One arginine stands out in the patch this antibody binds: it sits on a helix among many acidic side chains, with only a single lysine for basic company. Its long side chain offers a flat surface to stack against, and its charge repels any other positive group brought close.

The target is a RidA family protein from Pseudomonadota, and the binder is an antibody Fv, a heavy-chain and light-chain variable domain pair. Nothing here has been measured in a laboratory: the structures are computed, and each effect is called from how favorably a structure prediction model judges the interface.

Target sequence: MYTAQIPIDENGDVVAGGIEAQTRQTLDNLKHTLECANVGMDSVLQVMIYVTDRDYLKTVNQVYAEYFEAPYPNRAALVIAGLAREEMLVELVVYAAVP

Starting binder, heavy-chain then light-chain: VH: EVQLVESGGGLVQPGGSLRLSCAASGFTFSSSYDHWVRQAPGKGLEWVAGIYTSNGRTYYADSVKGRFTISADTSKNTAYLQMNSLRAEDTAVYYCARETSRRGPGLAYWGQGTLVTVSS VL: DIQMTQSPSSLSASVGDRVTITCRASQDIAKDLAWYQQKPGKAPKLLISWASKLQSGVPSRFSGSGSGTDFTLTISSLQPEDFATYYCQQVQKSPRTFGQGTKVEIK

Predicted complex (target, then binder):
């Protein structure tokens, strides 16, 4: 299962609150998507982290650590020039095992 | 036109309660970070409380934790501050303010404030 | 909580002066800093977000700089309407703490 997760609410609008709030919403959206597929966060094999600024990675890592326990998924983090919407600061591309 | 309008301020005795409202209009986004910020007479700004309308998460300054409750009714586009166990040091102008993703992190929208006076 | 320390607490300046106000965070907040202007009897006005991003409608004589713990607001040529109190606020985490303010007065 492959999924891209962005920091949007149930109406498709990017959430306020800066990088901390956007990271949290993105991970909550991931958790919801996995629940709809009848799996949990422990099914995640790989996470690609895209941020629009290197200075955001500390905050992203702090929030990310709240959502995962050992054994941890493989991951990479990249700093990019921008995302599909100007107000987006973070996106996750996730690969998860499903039965 | 985008507006925030506070209401519910007034004179209250120590130990009393008061509920502030912040009615929002003219916004096109469905989610925001809504705040209460207060300013005692002749003093600086003090952040009081915040609520993320997307998920209902709330945060409080230590000075008000356990006494104040922030809430939001998104169907009415209104945020509230329930203030209990009021003290003289809670005397201030209370502003509501709103952060949206389009303007970046920070309080881009402010009401004009409502005065709360806690005095015997 | 993240403490925000502004300096100076007040300053006197003349029209046309370059004014510099500093703000220091008690821990690294990246560029998650906002600046506000407040005039007596009015609500604050957001001038700058992300330490340096000027808000729409704010005159170009205002600029912000800094990252990490040390931040600066600069007014390149002070105008009569710029006599006000200025606040910084860290916007990385809640509580979204403010600095104590800097009052800019007519000399």
């Amino acid at each position: 299962m492959y999924t891209a997760q962005i920091p949007i609410d149930e109406n498709g609008d990017v959430v306020a609150g800066g990088i901390e709030a956007q990271t949290r919403q993105t991970l909550d959206n991931l958790k919801h998507t996995l629940e709809c597929a009848n799996v949990g966060m422990d099914s995640v094999l790989q996470v690609m982290i895209y941020v629009t600024d290197r200075d955001y990675l500390k905050t992203v890592n702090q929030v990310y650590a709240e959502y995962f326990e050992a054994p941890y998924p493989n991951r990479a983090a990249l700093v990019i020039a921008g995302l599909a919407r100007e107000e987006m600061l973070v996106e996750l591309v996730v690969y998860a095992a499903v039965p | 036109e985008v507006q925030l309008v506070e209401s519910g301020g007034g004179l209250v005795q120590p130990g009393g309660s008061l509920r502030l409202s912040c009615a929002a209009s003219g916004f096109t986004f469905s989610s925001s970070y809504d705040h209460w910020v207060r300013q005692a007479p002749g003093k600086g700004l003090e952040w009081v409380a915040g609520i993320y309308t997307s998920n209902g998460r709330t945060y409080y300054a230590d000075s008000v934790k356990g006494r104040f409750t922030i809430s939001a009714d998104t169907s009415k586009n209104t945020a509230y501050l329930q203030m209990n166990s009021l003290r003289a040091e809670d005397t201030a102008v209370y502003y509501c303010a709103r952060e949206t993703s389009r303007r970046g992190p920070g309080l881009a929208y402010w009401g004009q404030g409502t005065l709360v006076t806690v005095s015997s | 909580d993240i403490q925000m320390t502004q300096s100076p607490s007040s300053l006197s300046a003349s029209v046309g002066d370059r004014v510099t106000i500093t703000c220091r965070a008690s821990q690294d907040i990246a560029k998650d800093l906002a600046w506000y202007q407040q005039k007596p009897g009015k609500a604050p006005k957001l001038l700058i977000s992300w330490a340096s991003k000027l808000q729409s409608g704010v005159p170009s004589r205002f600029s912000g700089s800094g990252s990490g713990t040390d931040f600066t607001l600069t007014i390149s040529s002070l105008q009569p309407e710029d006599f006000a109190t200025y606040y910084c606020q860290q916007v990385q985490k809640s509580p979204r703490t403010f600095g104590q303010g800097t009052k800019v007065e007519i000399k």

Residues are numbered sequentially along each chain. The arginine is the target's R24. Near it on the helices lie E20, Q25 and D28, with D55, Y56 and T59 further along the site. A loop from D9 to G18 supplies more acids and then exposed backbone around V14 and G17, while E86, E87 and L89 form another edge. The binder meets this surface with its CDRs, the variable loops named H1 to H3 and L1 to L3. Each variant below is compared with the parent, meaning the best design so far.

### Heavy-chain T100->S + light-chain R96->M

Both mutations sit in third loops. In the parent, heavy-chain T100 in CDR-H3 only grazes the target's A16, while the side chain of light-chain R96 in CDR-L3 hydrogen-bonds to the backbone of G17.

Compared with the parent, the pair is predicted to reduce affinity for the target, and neither mutation is kept. S100 still only grazes A16. M96 rests against G17 but makes no hydrogen bond there, and the light-chain K31 salt bridge with D53 disappears. A likely reason is that methionine's nonpolar side chain cannot replace arginine's polar contact with exposed backbone, though the two changes are not separated.

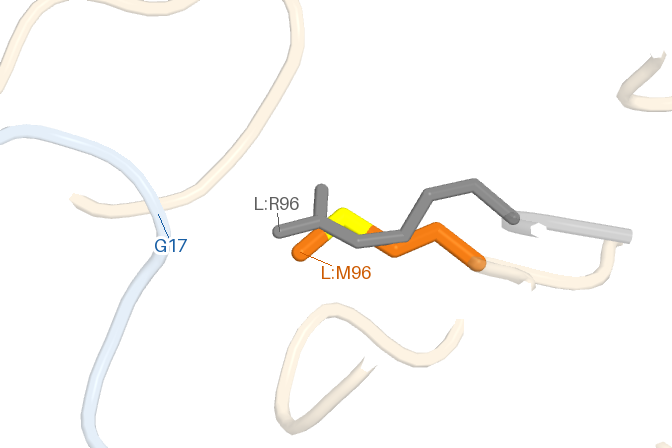
Light-chain R96->M beside the target's G17, with the old side chain in gray, the new one in orange and target residues in blue. In every panel, a dashed line is a polar contact in that particular model; the discussion ignores those that don't recur across predictions.

### Heavy-chain R57->Y + S101->T + light-chain R96->Y

Heavy-chain R57, in CDR-H2, lies along the target's R24 despite their like charges and forms a salt bridge with D28. Heavy-chain S101, in CDR-H3, hydrogen-bonds to the backbone of V14 and touches E87. Light-chain R96 again holds the backbone of G17.

Predicted binding after these three mutations remains comparable, so the parent stands unchanged. Y57 stacks on R24 and hydrogen-bonds to Y67. T101 keeps the bond to V14's backbone and reaches V15 and A16. Y96 turns to E20 instead of G17. The likely reading is an even trade of polar contacts, since threonine retains serine's hydroxyl and both tyrosines still find partners.

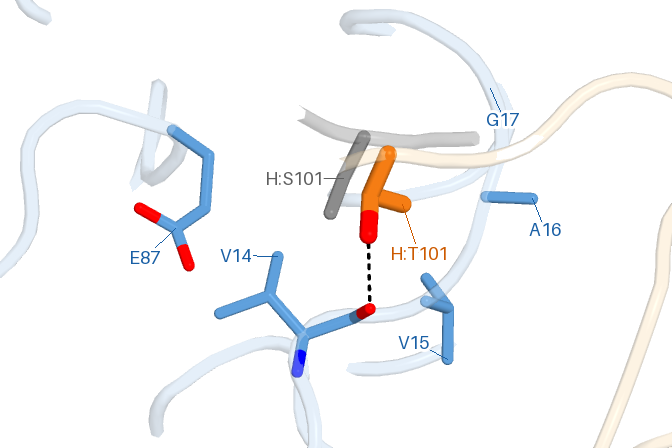
Heavy-chain S101->T near the target's V14, V15, A16, G17 and E87.

### Heavy-chain S31->A + S101->L + light-chain R96->K

Heavy-chain S31, in CDR-H1, hydrogen-bonds to the target's D9. Heavy-chain S101 and light-chain R96 hold the backbones of V14 and G17, as before.

Binding to the target is what is examined for this variant, and the predicted result is a loss relative to the parent. The mutations are dropped. A31 merely skims the acidic loop, and L101 still lies against V14 and E87 but no longer hydrogen-bonds. K96 does keep its bond to G17's backbone. The probable cause is the loss of two serine hydroxyls from a polar region, although the separate contributions are unknown.

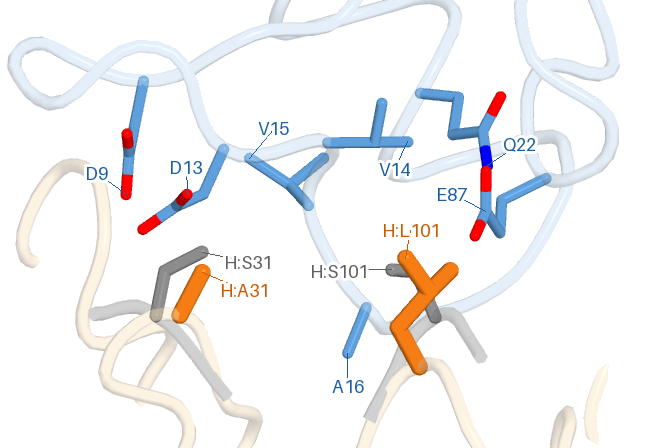
Heavy-chain S101->L and S31->A near the target's D9, D13, V14, V15, A16, Q22 and E87.

### Heavy-chain Y52->H + R57->Y + light-chain Q92->Y

In CDR-H2, heavy-chain Y52 rests on the target's G17 and A21, and R57 pairs with D28 while crowding R24. In CDR-L3, light-chain Q92 makes one hydrogen bond, to T59.

In summary, the three mutations together are a predicted improvement, and all are carried forward. H52 now makes only glancing contact, while Y57 lies on R24 without a second positive charge. Y92 touches I19, Y56 and T59, keeps the bond to T59 and adds one to the backbone of D55. Tyrosine's larger, aromatic yet polar side chain at light-chain 92 offers a plausible reason, but the shared gain cannot be assigned to one mutation.

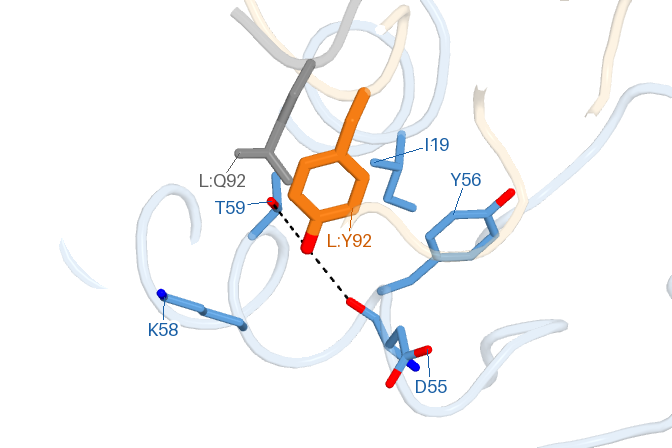
Light-chain Q92->Y among the target's I19, D55, Y56, K58 and T59.

### Heavy-chain P105->F + light-chain R96->Y

Heavy-chain P105, in CDR-H3, has no lasting contact with the target. Light-chain R96 still bonds to the backbone of G17.

This binder carrying both mutations is predicted to outperform the parent by a wide margin, and it becomes the new parent. F105 settles against E87 and L89, and Y96 preserves the bond to G17's backbone. Heavy-chain R102 also gains a salt bridge with D13. The likely benefit is added aromatic surface, some of it against nonpolar L89, with no loss of the G17 contact. Which mutation matters more remains open.

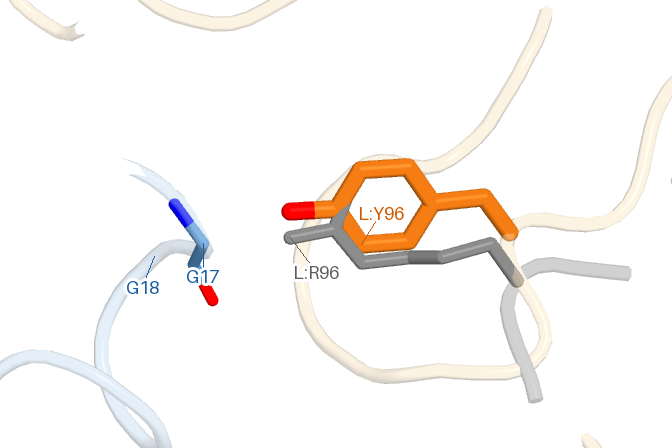
Light-chain R96->Y beside the target's G17 and G18.

### Light-chain A30->N

Light-chain A30, in CDR-L1, is a small residue lying against the target's D53 and Y56. Its backbone also hydrogen-bonds to D55.

Compared with the parent, this single mutation is predicted to reduce affinity for the target severely, and alanine stays. N30 gains a hydrogen bond to D53 but gives up the contact with Y56 and the backbone bond to D55. The probable explanation is size: asparagine is bulkier than alanine, and its new polar contact does not make up for the close fit it disturbs.

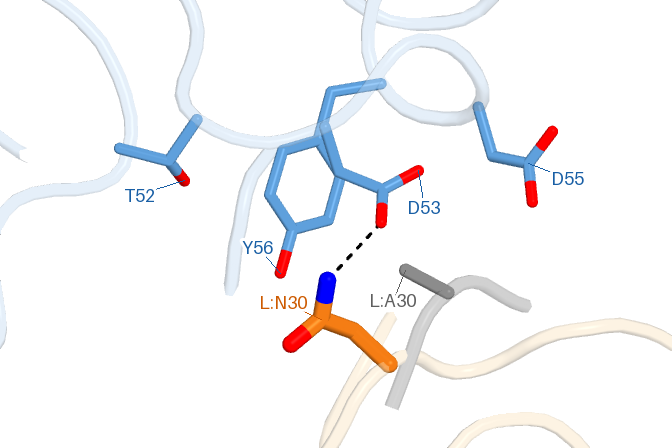
Light-chain A30->N near the target's T52, D53, D55 and Y56.

### Heavy-chain S31->L + N55->M + Y59->F

Heavy-chain S31 hydrogen-bonds to the target's D9. In CDR-H2, N55 has no firm contact, and Y59 lies against E20.

Predicted binding after these mutations deteriorates sharply, and none is adopted. L31 and F59 have no lasting contact with the target. M55 does reach Q25 and D28, but that added touch does not rescue the variant. A likely factor is leucine's inability to hydrogen-bond to D9, though the three mutations cannot be told apart.

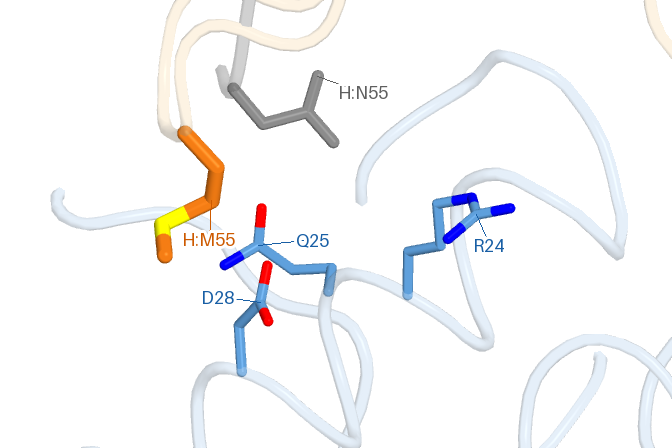
Heavy-chain N55->M near the target's R24, Q25 and D28.

### Light-chain K93->L

Light-chain K93, in CDR-L3, lies at the edge of the interface, where it only brushes the target's E20 and Q62.

Binding to the target is what is examined for this variant, and the predicted result is parity with the parent. Lysine therefore stays in the design. L93 sits more firmly against E20 but gives up a positive charge near that acid. Since the lysine was never well engaged, there was probably little to lose.

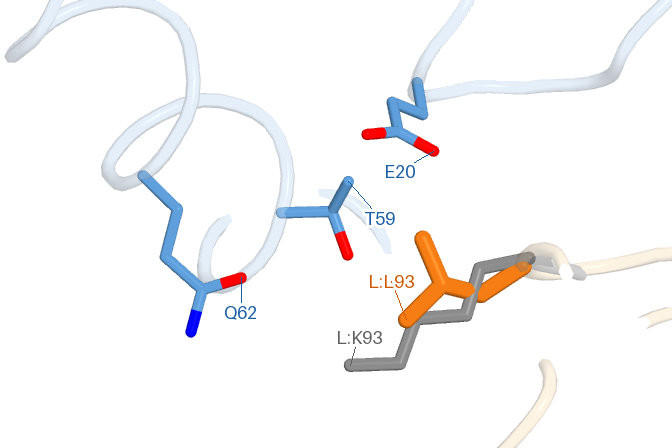
Light-chain K93->L near the target's E20, T59 and Q62.

### Heavy-chain Y59->H + R102->K

Heavy-chain Y59 rests on the target's E20 from CDR-H2. Heavy-chain R102, in CDR-H3, forms the salt bridge with D13.

In summary, the pair is a large predicted setback, and both original residues remain. H59 only skims E20. K102 keeps the positive charge but comes no closer than a loose approach to D13 and E87. Light-chain K93 and S94 gain hydrogen bonds to Q62 and E20, without restoring the prediction. The weakened hold on two acids is a reasonable suspect, with the blame undivided.

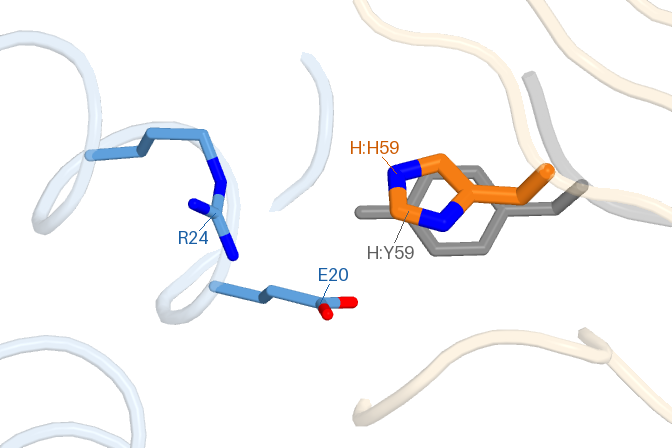
Heavy-chain Y59->H near the target's E20 and R24.

### Heavy-chain T100->I

Heavy-chain T100, in CDR-H3, just grazes the target's A16.

This binder carrying the single mutation is predicted to outperform the parent, and I100 is carried forward. Yet isoleucine has no lasting contact of its own. Around it, heavy-chain S54 comes to rest on D9, and S101 shifts its packing from V14 to A16. These contacts do not explain the gain; an effect on the shape of the loop is possible but not shown.

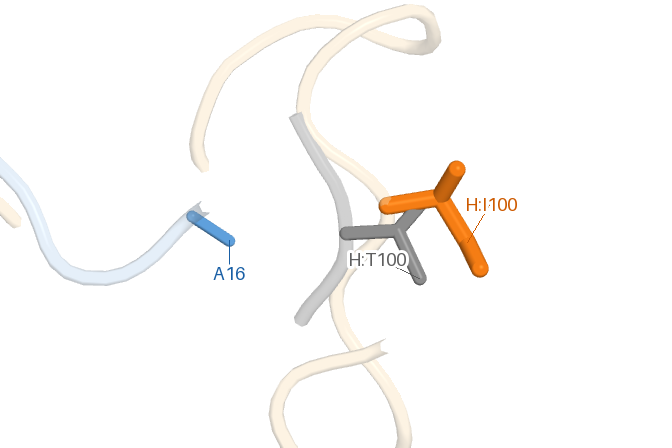
Heavy-chain T100->I near the target's A16.

### Heavy-chain Y57->V + light-chain Y92->G + Y96->A

Heavy-chain Y57 stacks on the target's R24 and hydrogen-bonds to D28. Light-chain Y92 touches I19, Y56 and T59, bonds through its side chain to T59 and the backbone of D55, and pairs backbone to backbone with I19. Light-chain Y96 holds the backbones of G17 and G18.

Compared with the parent, the trio is predicted to reduce affinity for the target drastically, so all three tyrosines stay. V57 barely meets R24, G92 retains only a backbone bond, now to E20, and A96 has no firm contact. The likely cause is the joint loss of aromatic surface and hydroxyls, which says nothing about each position alone.

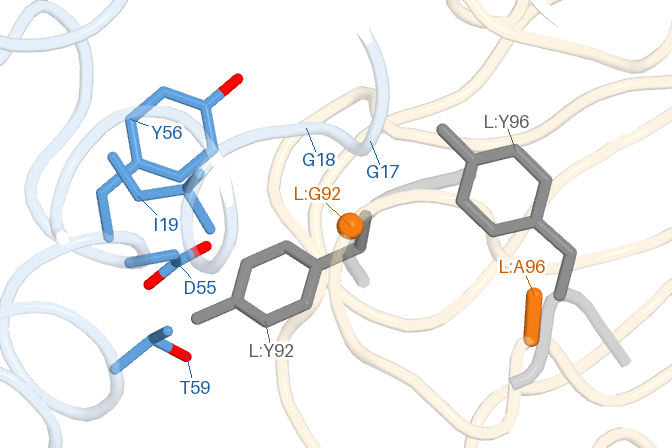
Light-chain Y92->G and Y96->A near the target's G17, G18, I19, D55, Y56 and T59.

### Light-chain Y92->W

This mutation tests light-chain 92 alone. The parent's Y92 touches the target's I19, Y56 and T59, with hydrogen bonds to T59 and the backbone of D55, plus its own backbone pairing with I19.

Predicted binding after the mutation deteriorates greatly, and tyrosine is retained. W92 lies against D55 and Y56 but loses the contacts with I19 and T59 and all the listed hydrogen bonds. Tryptophan is aromatic too, so aromaticity alone seems insufficient; its greater bulk and missing hydroxyl probably make it a poor substitute.

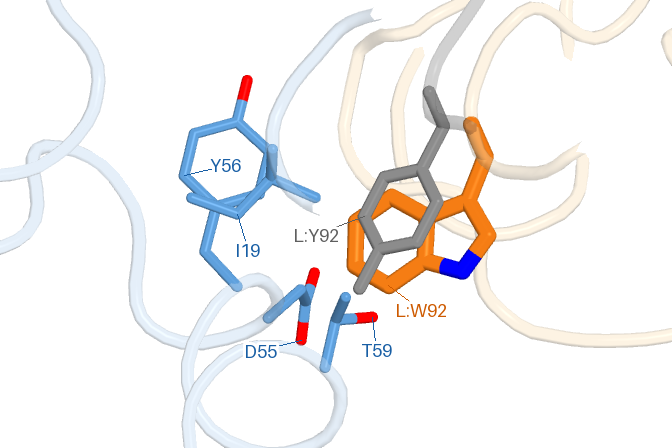
Light-chain Y92->W near the target's I19, D55, Y56 and T59.

### Heavy-chain Y57->K

Heavy-chain Y57 rests on the target's R24 and hydrogen-bonds to D28.

Binding to the target is what is examined for this variant, and the predicted result is a loss relative to the parent. The lysine is not kept. K57 still lies along R24, but now with two positive charges close together, and the bond to D28 is gone. Charge repulsion is the likely reason.

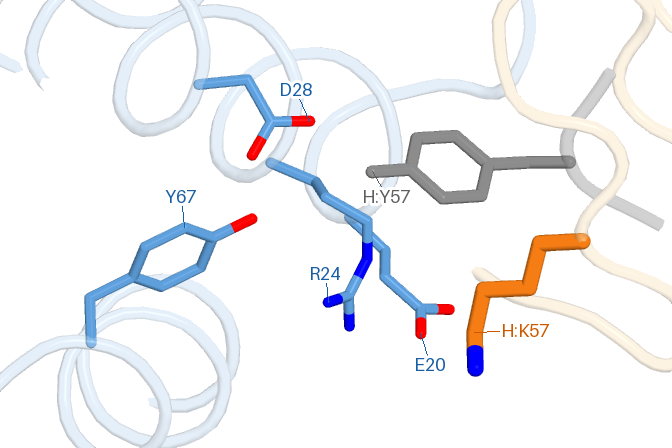
Heavy-chain Y57->K near the target's E20, R24, D28 and Y67.

### Light-chain D32->Y + Y92->R

Light-chain D32, in CDR-L1, hydrogen-bonds to the target's Y56 and lies against it. Light-chain Y92 spans I19, Y56, T59 and the backbone of D55.

In summary, the two mutations are a large predicted setback, and neither is taken up. The binder also settles in a shifted position. Y32 reaches Q22, E87 and L89, while R92 forms a salt bridge with D53 and a hydrogen bond to Y56. New contacts, even a charge pair, evidently do not guarantee a better prediction. The shift probably reflects the loss of the old anchoring around Y56 and T59, but the mutations are not separated.

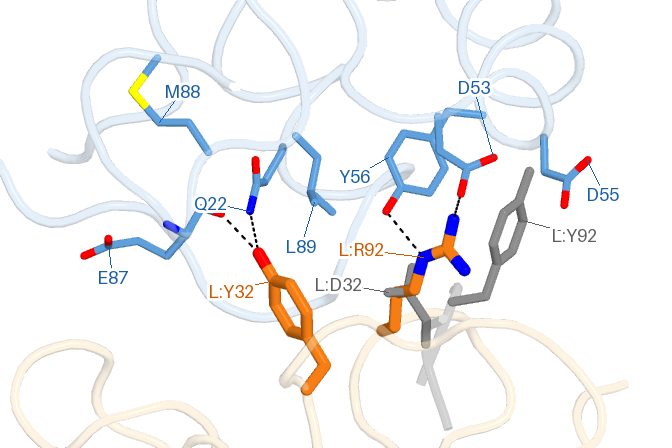
Light-chain Y92->R and D32->Y near the target's Q22, D53, D55, Y56, E87, M88 and L89.

### Heavy-chain Y59->W + F105->Y + light-chain K93->E

Heavy-chain Y59 hydrogen-bonds to the target's E20 and rests on it. Heavy-chain F105 lies against E87 and L89, and light-chain K93 stays loosely placed near E20 and Q62.

This binder carrying the three mutations is predicted to underperform the parent by a wide margin, and the parent is unchanged. W59 keeps the packing on E20 but not the hydrogen bond. Y105 keeps its neighbors and even adds hydrogen bonds to Q22 and the backbone of E87. E93 only brushes T59. Placing another acid near E20 may contribute, but the contacts do not settle which mutation does the harm.

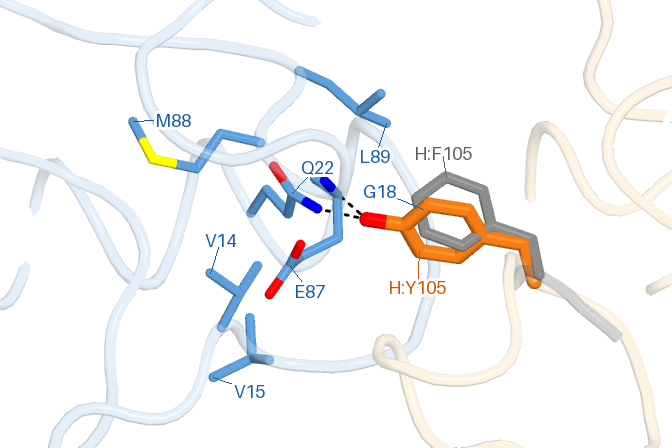
Heavy-chain F105->Y near the target's V14, V15, G18, Q22, E87, M88 and L89.

### Heavy-chain N55->S + Y57->R + light-chain Y92->D

Heavy-chain N55 now hydrogen-bonds to the target's Q25, and Y57 holds R24 and D28. Light-chain Y92 retains its broad contact with I19, D55, Y56 and T59.

Compared with the parent, this combination is predicted to reduce affinity for the target heavily, and it is discarded. S55 only skims Q25. R57 forms a salt bridge with D28 and a bond to Y67, but its charge again faces R24. D92 keeps a bond to T59 while losing the packing. An acid close to D55 is probably unfavorable, though its share of the loss is unknown.

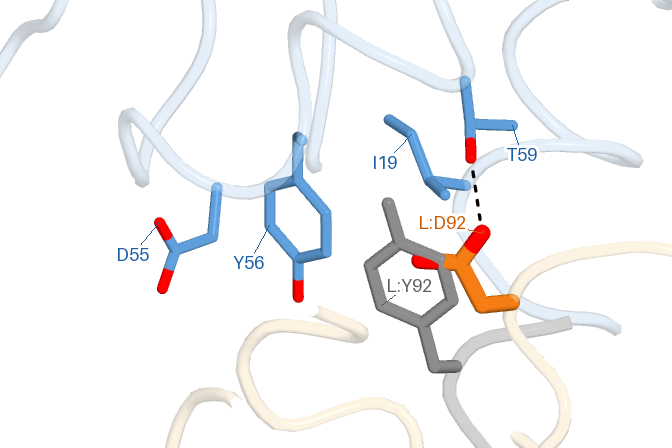
Light-chain Y92->D near the target's I19, D55, Y56 and T59.

### Light-chain Y92->Q + Y96->R

These mutations restore the starting residues at two CDR-L3 positions. Y92 holds the target's I19, D55, Y56 and T59, and Y96 bonds to the backbones of G17 and G18.

Predicted binding after the double mutation deteriorates markedly, and both tyrosines remain. Q92 keeps I19, T59 and the backbone of D55 but loses its packing on Y56 and the backbone pairing with I19. R96 still holds G17 but not G18. The loss of two aromatic rings is the likely common thread, with no way to weigh one against the other.

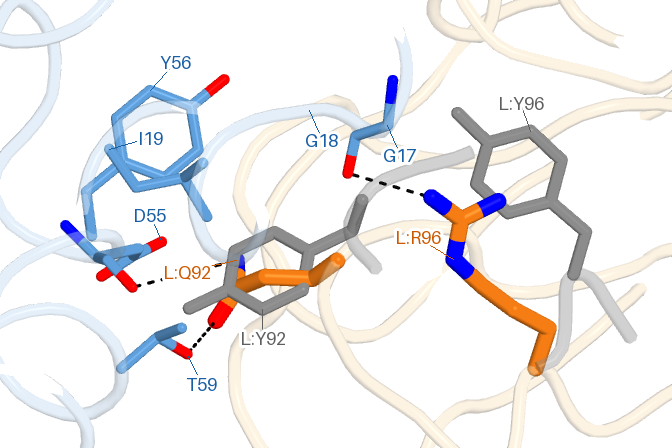
Light-chain Y92->Q and Y96->R near the target's G17, G18, I19, D55, Y56 and T59.

### Heavy-chain Y57->F

This mutation removes little more than the hydroxyl of heavy-chain Y57, the residue that stacks on the target's R24 and hydrogen-bonds to D28.

Binding to the target is what is examined for this variant, and the predicted result is a loss relative to the parent, so tyrosine stays. F57 still lies on R24, but the bond to D28 is gone. The hydroxyl therefore probably matters alongside the ring. Light-chain Y92 also loses its backbone pairing with I19, so the effect may not be purely local.

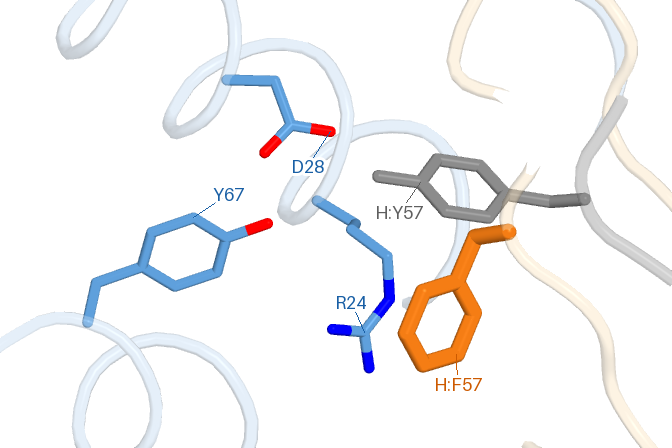
Heavy-chain Y57->F near the target's R24, D28 and Y67.

### The design that stands

The best design carries heavy-chain Y52->H, R57->Y, T100->I and P105->F, with light-chain Q92->Y and R96->Y. It is predicted to bind far better than the starting binder, and its modelled interface is confident. Whether it binds in reality is unknown.

Final binder, heavy-chain then light-chain: VH: EVQLVESGGGLVQPGGSLRLSCAASGFTFSSSYDHWVRQAPGKGLEWVAGIHTSNGYTYYADSVKGRFTISADTSKNTAYLQMNSLRAEDTAVYYCAREISRRGFGLAYWGQGTLVTVSS VL: DIQMTQSPSSLSASVGDRVTITCRASQDIAKDLAWYQQKPGKAPKLLISWASKLQSGVPSRFSGSGSGTDFTLTISSLQPEDFATYYCQQVYKSPYTFGQGTKVEIK

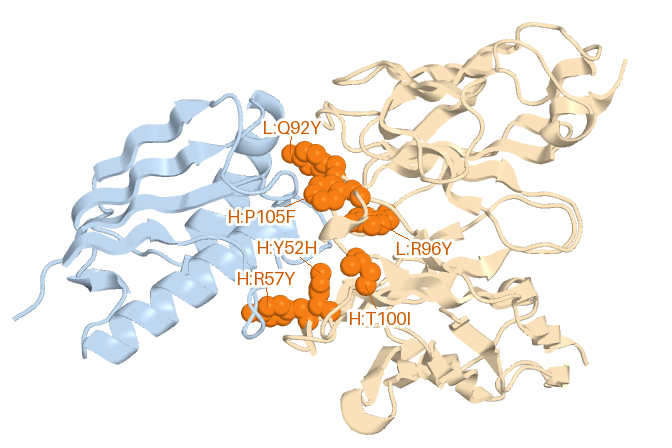
The whole final complex, with the target in pale blue, the binder in pale orange and the side chains that differ from the start as orange spheres.

### What this target wants from a binder

The predictions favor tyrosine at two central positions. Light-chain Y92 serves I19, D55, Y56 and T59 with both ring and hydroxyl; tryptophan alone is much worse, and glycine, arginine, aspartate and glutamine all appear in losing combinations. Heavy-chain Y57 suits R24 and D28: phenylalanine and lysine each lose on their own, so this position wants an uncharged ring that can also hydrogen-bond.

Light-chain position 30 favors small alanine over asparagine. Heavy-chain I100 is favored over threonine, for reasons the contacts leave open. Heavy-chain F105 against E87 and L89, and light-chain Y96 at the G17 and G18 backbone, arrive together in a large predicted gain, so their separate worth is unproven.

Around the acidic loop, small hydroxyl side chains look useful: heavy-chain S31 for D9, and S101 for the backbone of V14. Their nonpolar replacements appear only in losing combinations, while threonine at 101 sits in a variant that holds level. Heavy-chain Y59 on E20 and R102 with D13 also seem worth keeping, on similarly mixed evidence. Light-chain 93 is more forgiving, at least of leucine.

What to avoid follows from the surface: a positive charge facing R24, bulk at light-chain 30, and, more tentatively, new acids beside E20 or D55. A new salt bridge or hydrogen bond is not enough if it costs the contacts already holding the interface together.